Mutational analysis of a nanobody designed against a Filimonas response regulator

The starting design was a 122-residue nanobody, modelled with its three CDR loops and part of its framework lying across helices and loops of its target, a response regulator from Filimonas (possibly a single domain of that protein). All structures and binding effects were computed rather than measured.

Target sequence: MDTAHSEKKRILIIEDDTDECDLMAEHFSRYFRISGFVDNYDELMHLIQPEQPPQLILTSLNLPRKNGLEILQELKSNKNLQQIPVIIMSVSFPDFLKTQAMQMGASACVDKPELYSNYATFCKDIYNLTMQ

Starting nanobody: EVQLQASGGGFVQPGGSLRLSCAASGATSSIKMMGWFRQAPGKEREFVSAIGGGSLDFHYYADSVKGRFTISRDNSKNTVYLQMNSLRAEDTATYYCAWSRSYSIRTGADYWGQGTQVTVSS

Backbone model:
């Protein structure tokens, strides 16, 4: 139960799979205020509202044109955005890429669940990471 | 298929208000985003505003209309609205509603209405 109407952190999600976005929309709304979904970096820059910037960016690794590591680099190179935590997610996330992402300034690297039924737990785990 | 009917345009003086409506018919269950675009004579069509479908609670606006326009929806009527306040001559355009099966609507959409004319002039 949300006993305090506590302010939910604003999350912005970069993901091009509509079914996964639907699952995240269903389960993240319990923990976050979703600022939006985009499927590429260029749309991300148009969605960010300067007076209410996202407090967390969650990006898929595998995206067309600019992948999640390239997006991470762009965000961390931007003076106005570099303070926003970035979490990278992937179905298959090799350890060497997780190490690279952490060195580039990612706040966490997470594996996406294989089963849609596990998305409730996945979204809760993301929330718990942001509480630390 | 989804068919969209936009309405509510008209002639108004600067500073005035109009409310546009966009009603959808057909198979709307796969729609993720609903929005408005506009096109002035001799210019390219531009994004105005978008709102999430279903139970989603997010929306956004082009910088040129932020603070003056409000997008909303009524899921029971499959209708999206654009409340336009503090209208300016620059807002004169044909306004098109658009619905998308994708969460990225700003650069394009899957379904388009025929448009409704908004004219702001003294």
């Amino acid at each position: 139960m949300d006993t305090a109407h506590s302010e939910k952190k604003r999350i912005l999600i970069i993901e091009d799979d509509t079914d996964e976005c639907d699952l995240m929309a269903e389960h993240f709304s319990r923990y976050f205020r979703i600022s939006g979904f985009v499927d590429n970096y260029d749309e991300l820059m148009h969605l960010i509202q300067p007076e209410q910037p996202p407090q967390l960016i969650l990006t898929s690794l595998n995206l067309p044109r600019k992948n999640g590591l390239e997006i991470l680099q762009e965000l961390k190179s931007n003076k106005n955005l570099q303070q926003i935590p970035v979490i990278i997610m992937s179905v298959s996330f090799p350890d060497f890429l997780k190490t690279q992402a952490m060195q580039m300034g990612a706040s966490a690297c997470v594996d996406k669940p294989e089963l849609y039924s596990n998305y409730a737990t996945f979204c809760k785990d993301i929330y718990n990471l942001t509480m630390q | 298929e989804v068919q969209l009917q936009a309405s509510g345009g008209g002639f108004v003086q600067p500073g005035g208000s109009l409310r546009l409506s966009c009603a959808a018919s057909g198979a709307t269950s796969s729609i993720k985003m609903m929005g408005w675009f506009r096109q002035a004579p001799g210019k390219e069509r531009e994004f105005v505003s978008a709102i999430g479908g279903g139970s989603l609670d997010f929306h956004y606006y082009a910088d040129s209309v932020k603070g003056r326009f409000t997008i909303s929806r009524d899921n029971s009527k499959n209708t999206v609205y654009l409340q336009m306040n503090s209208l300016r001559a620059e807002d004169t355009a044909t306004y098109y509603c658009a619905w998308s099966r994708s969460y990225s609507i700003r650069t394009g959409a899957d379904y388009w209405g025929q448009g409704t004319q908004v004219t702001v002039s003294s």

Residues were numbered sequentially along each chain, not by an antibody scheme. In CDR1, K32 lay against target T18 and formed a salt bridge with target D22. In CDR2, L56 touched target A25, and F58 covered the target loop S35–F37. In CDR3, Y103 rested on target C21 and F37 and hydrogen-bonded to D22, while S104 bonded to target D39 and R106 engaged target E43 and H46. Framework Y60 and K66 met target L47 and E51, respectively. Each trial was made from, and compared with, the best design so far, termed the template. All mutations were in the nanobody.

1. Y103->F/R106->S ranked worse than the starting design. The mutations removed the hydroxyl available to target D22 and the charge paired with target E43. Either loss may have mattered, but the variant could not be placed reliably.

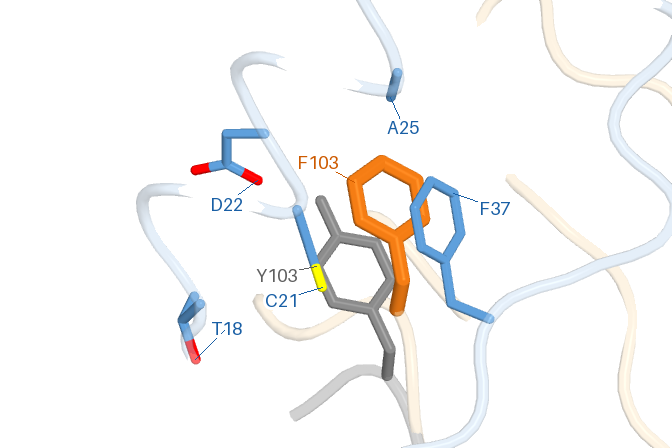
Y103->F beside target C21, D22 and F37, with the old side chain gray, the new one orange and target residues blue. Only one of the repeated predictions is pictured each time, with dashes for its possible hydrogen bonds; the text follows the consensus of the predictions, so the two can differ.

2. L56->D/D57->F/Y103->S was strongly disfavored by the calculation. No dependable binding mode emerged. Serine was probably too small to replace the ring against target C21 and F37, and aspartate introduced charge where leucine had met target A25.

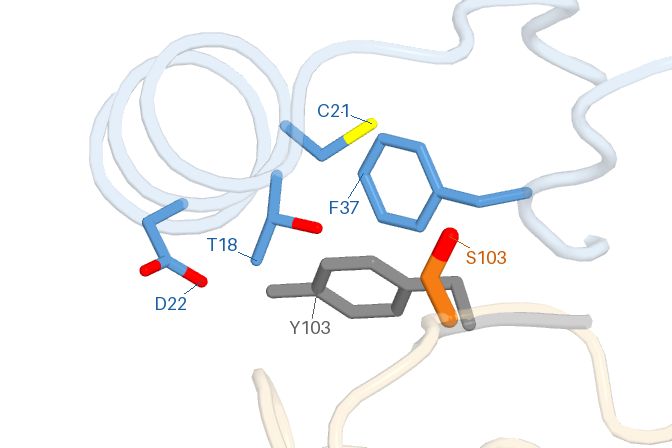
Y103->S, overlaid on the template pose, near target C21, D22 and F37.

3. F58->G was predicted to bind more tightly and became the template. In place of a ring covering target S35–F37, G58 made a backbone-to-backbone hydrogen bond with target S35. Binder D57 gained a similar bond with target I34, and binder L56 moved from target A25 to I34 and F37. Removing the side chain apparently let the main chains pair, outweighing the loss of the binder's K66 salt bridge and its S104 bond to the target D39 backbone.

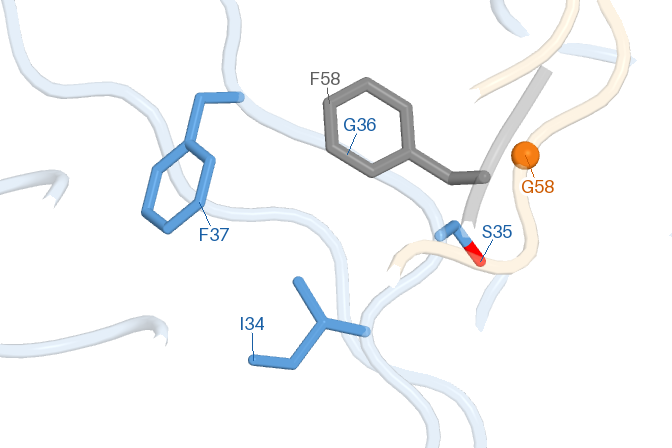
F58->G beside target I34, S35, G36 and F37.

4. S55->Y/G58->F/R106->S had a large negative predicted effect. The pose became uncertain. Restoring the ring may have obstructed backbone pairing at target S35, although binder R106's contacts with target E43 and H46 were removed at the same time.

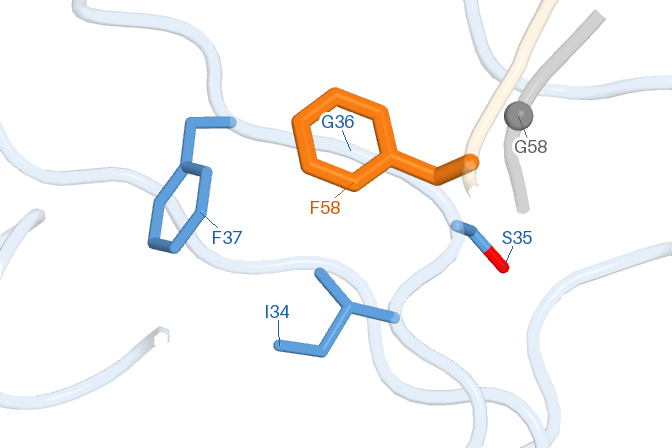
G58->F beside the target I34–F37 loop.

5. L56->F/G58->S ranked far worse. Leucine had fitted against target I34 and F37, with glycine bonded to target S35. Enlarging both residues plausibly crowded this close approach, though no reliable pose was available to confirm it.

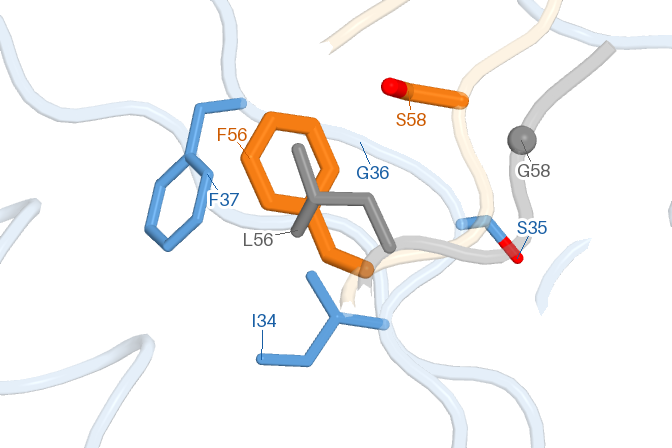
L56->F/G58->S with target I34, S35 and F37.

6. S104->A was predicted to be strongly deleterious. In the template, serine only grazed target D39 and E43, yet deleting its hydroxyl left the complex poorly defined. These slight contacts did not explain so large an effect.

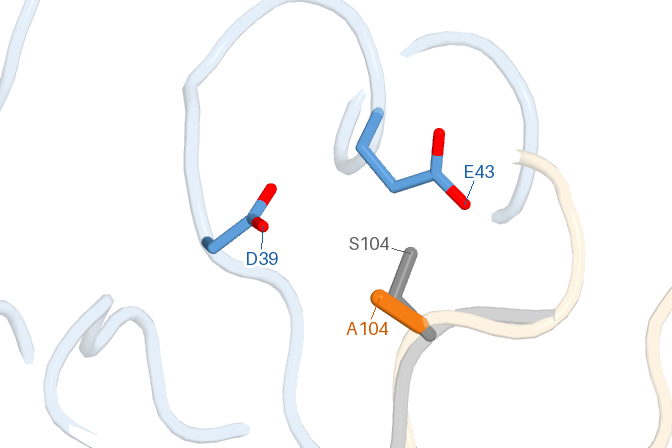
S104->A, superimposed on the template pose, near target D39 and E43.

7. L56->F/D57->Y/S104->T was predicted to bind much more weakly. Tyrosine could not preserve the salt bridge from binder D57 to target R33, and phenylalanine may have fitted target I34 and F37 less well than leucine. The variant's placement was uncertain, and the three effects could not be separated.

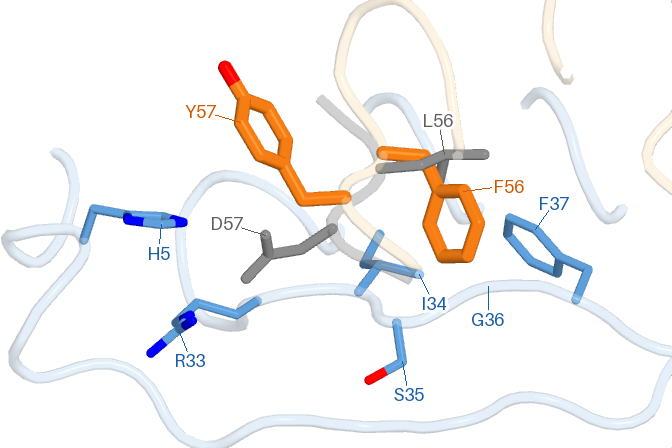
L56->F/D57->Y, overlaid on the template pose, near target R33, I34 and F37.

8. The calculation strongly disfavored Y103->W. Tyrosine had combined contact with target C21 and F37 with a hydrogen bond to D22, whereas the variant found no settled position. The larger indole was presumably difficult to accommodate in this template.

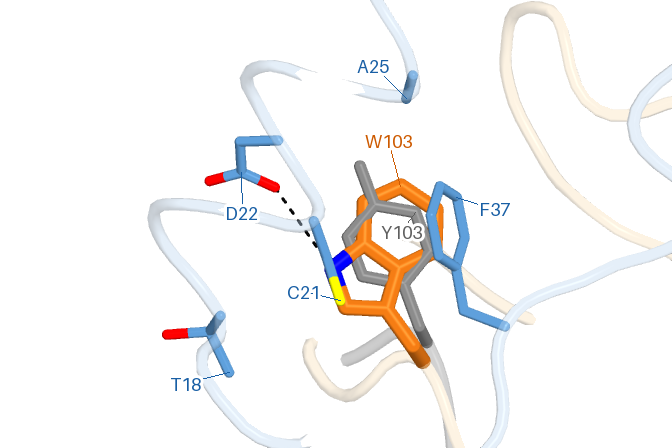
Y103->W among target C21, D22, A25 and F37.

9. G52->A/G53->A/G58->F ranked worse. Binder G52 and G53 had made no persistent target contact, so any effect of the alanines may have involved loop shape. The ring at position 58 could again have hindered pairing with target S35, but the geometry remained unresolved.

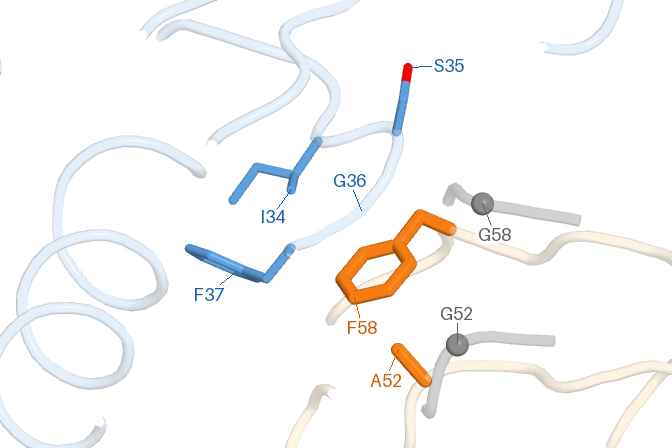
G52->A/G58->F with the target I34–F37 loop.

10. For D57->R/Y103->R, the predicted effect was strongly negative. The first mutation reversed the charge facing target R33, probably turning attraction into repulsion. The second replaced the ring against target C21 and F37 with a flexible cation. No trustworthy pose resulted.

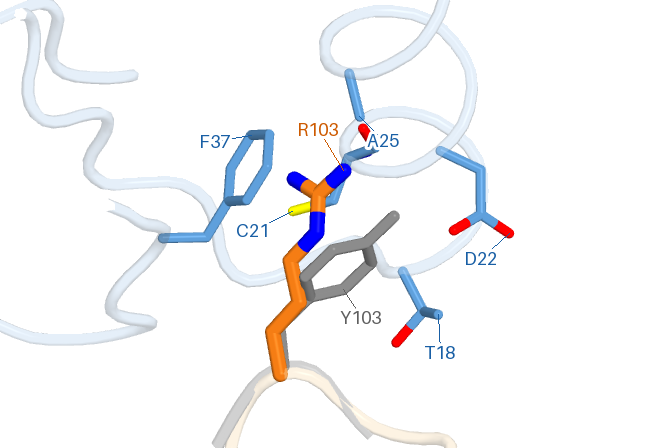
Y103->R, placed on the template pose, near target C21, D22 and F37.

11. K32->H/Y103->R was predicted to be highly deleterious. Histidine, shorter and mostly uncharged, was unlikely to sustain lysine's salt bridge with target D22. Arginine might in principle have paired with that acid, but the aromatic contact with target F37 was sacrificed, and the complex was ill defined.

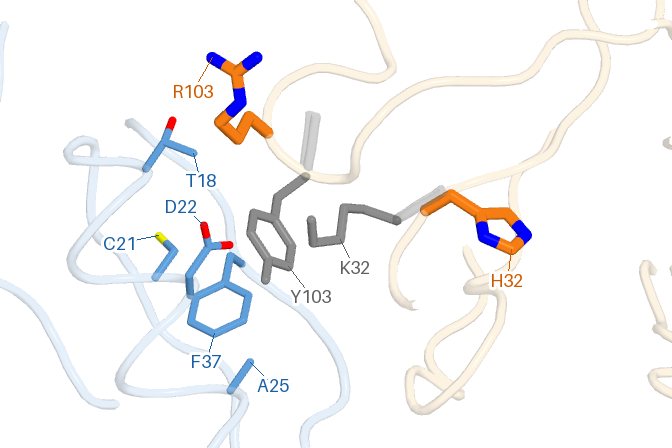
K32->H/Y103->R, overlaid on the template pose, near target T18, D22 and F37.

12. G53->T/Y103->W/S104->L was strongly favored by the calculation and became the template. Where serine had scarcely reached the target, L104 contacted target D16, C21, F37, V38 and D39. Binder W103 lay against target D22, A25 and F37, without tyrosine's hydrogen bond, and T53 made no persistent contact. The pose shifted: binder F47 met target H46 as R106 left it, binder L56 reached target G36, and binder Y60 moved its hydrogen bond from the backbone of target S35 to that of F37. Since tryptophan alone had been disfavored, the gain depended on its companions, perhaps through a joint nonpolar surface with leucine around target F37.

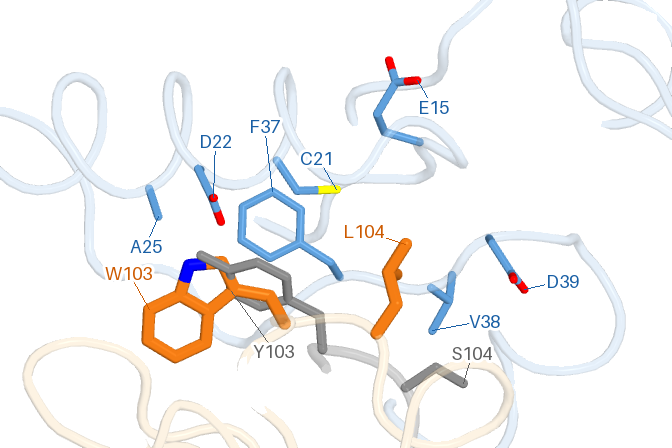
Y103->W/S104->L with target C21, D22, A25, F37, V38 and D39.

13. G58->S/H59->F/W103->I ranked far worse than the new template. Isoleucine offered less surface than the indole that had spanned target D22, A25 and F37, and serine may have disturbed pairing with target S35. Binder H59 had bonded to target Q49 through a backbone hydrogen bond, whose fate was unclear without a dependable pose.

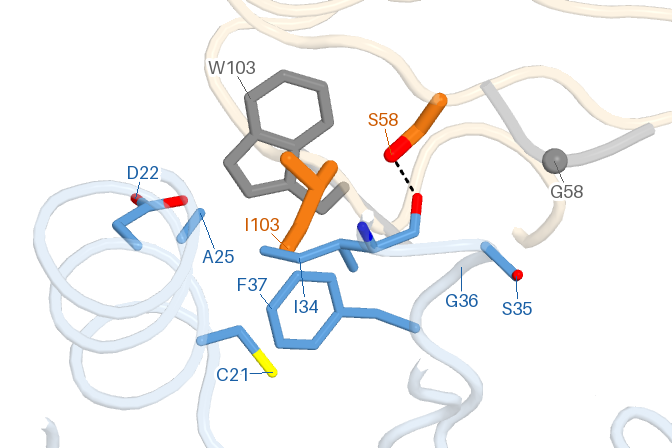
G58->S/W103->I with target D22, A25, S35 and F37.

14. S55->Y/R106->S was predicted to be beneficial and was carried forward. Binder S55 had only brushed target S29 and I34, whereas tyrosine lay along the target helix at A25, E26 and S29. Binder R106, by then marginally in contact with target E43, gave way to a serine hydrogen-bonded to target D39. Either new contact could have contributed. Both mutations had appeared in trial 4, suggesting that the earlier result reflected G58->F or the earlier pose, in which arginine still formed a salt bridge.

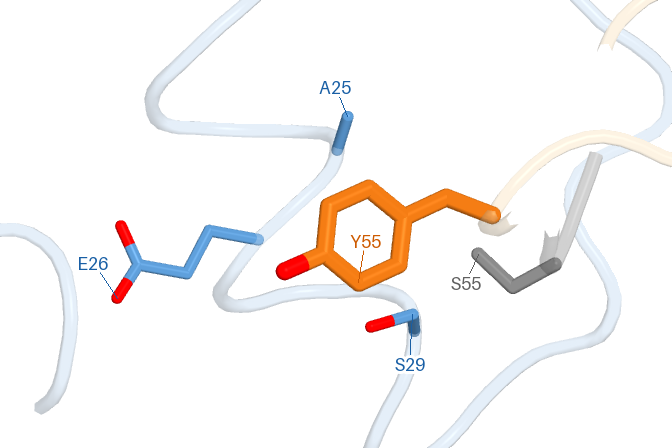
S55->Y beside target A25, E26 and S29.

15. L56->Q/D57->P/G58->L was predicted to bind far more weakly. Glutamine made the contact with target I34, G36 and F37 more polar. Proline lacked both a charge for target R33 and a backbone NH, and leucine added bulk beside target S35. Together they probably disrupted the backbone pairing, although the variant could not be positioned with confidence.

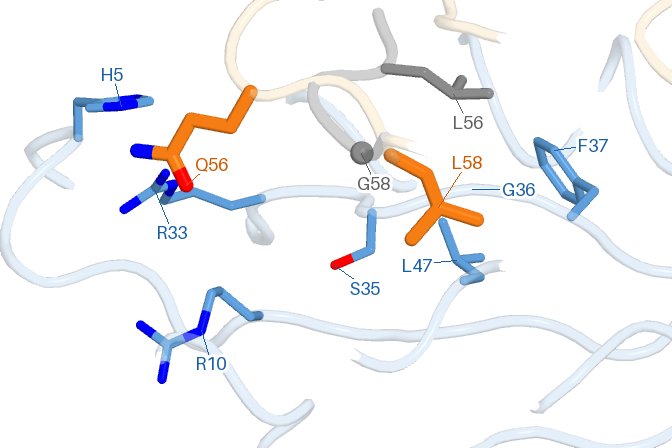
L56->Q/G58->L, superimposed on the template pose, near target R33, S35, G36 and F37.

The best design was that of trial 14, carrying G53->T/S55->Y/F58->G/Y103->W/S104->L/R106->S. It ranked far better than the starting design, and its interface was predicted with confidence.

Final nanobody: EVQLQASGGGFVQPGGSLRLSCAASGATSSIKMMGWFRQAPGKEREFVSAIGTGYLDGHYYADSVKGRFTISRDNSKNTVYLQMNSLRAEDTATYYCAWSRSWLISTGADYWGQGTQVTVSS

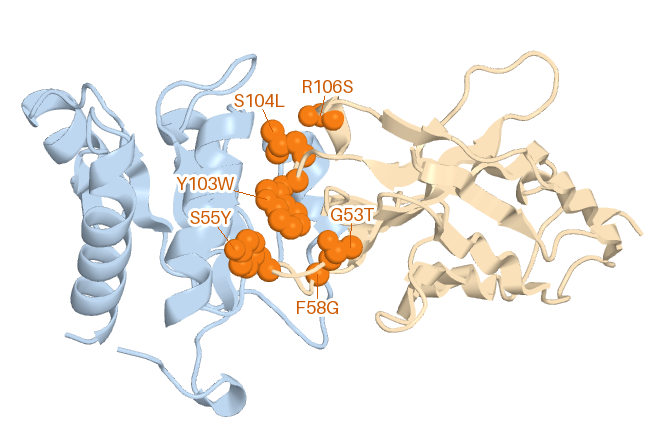
The final complex, with the target pale blue, the nanobody pale orange and side chains that differ from the start as orange spheres.

Overall, the predictions favored a binder that paired its backbone with target I34 and S35 and surrounded target F37 with nonpolar side chains. Glycine suited binder position 58, with leucine at 56 and an aspartate at 57 facing target R33. Tryptophan at 103 and leucine at 104 were favored when introduced together with T53; in the final model, W103 also touched target C21 and hydrogen-bonded to D22. At the margins, the favored design had lysine at 32 paired with target D22, tyrosine at 55 along the target helix and serine at 106 bonded to target D39, while binder F47, H59, Y60, Y61 and K66 engaged the target's M45–Q49 stretch.

The predictions argued against alanine at binder position 104, and against tryptophan at 103 without its accompanying mutations. Variants that added a side chain back at 58, replaced K32, L56 or D57, or put a nonaromatic residue at 103 were also disfavored, although these changes were tested only in combinations.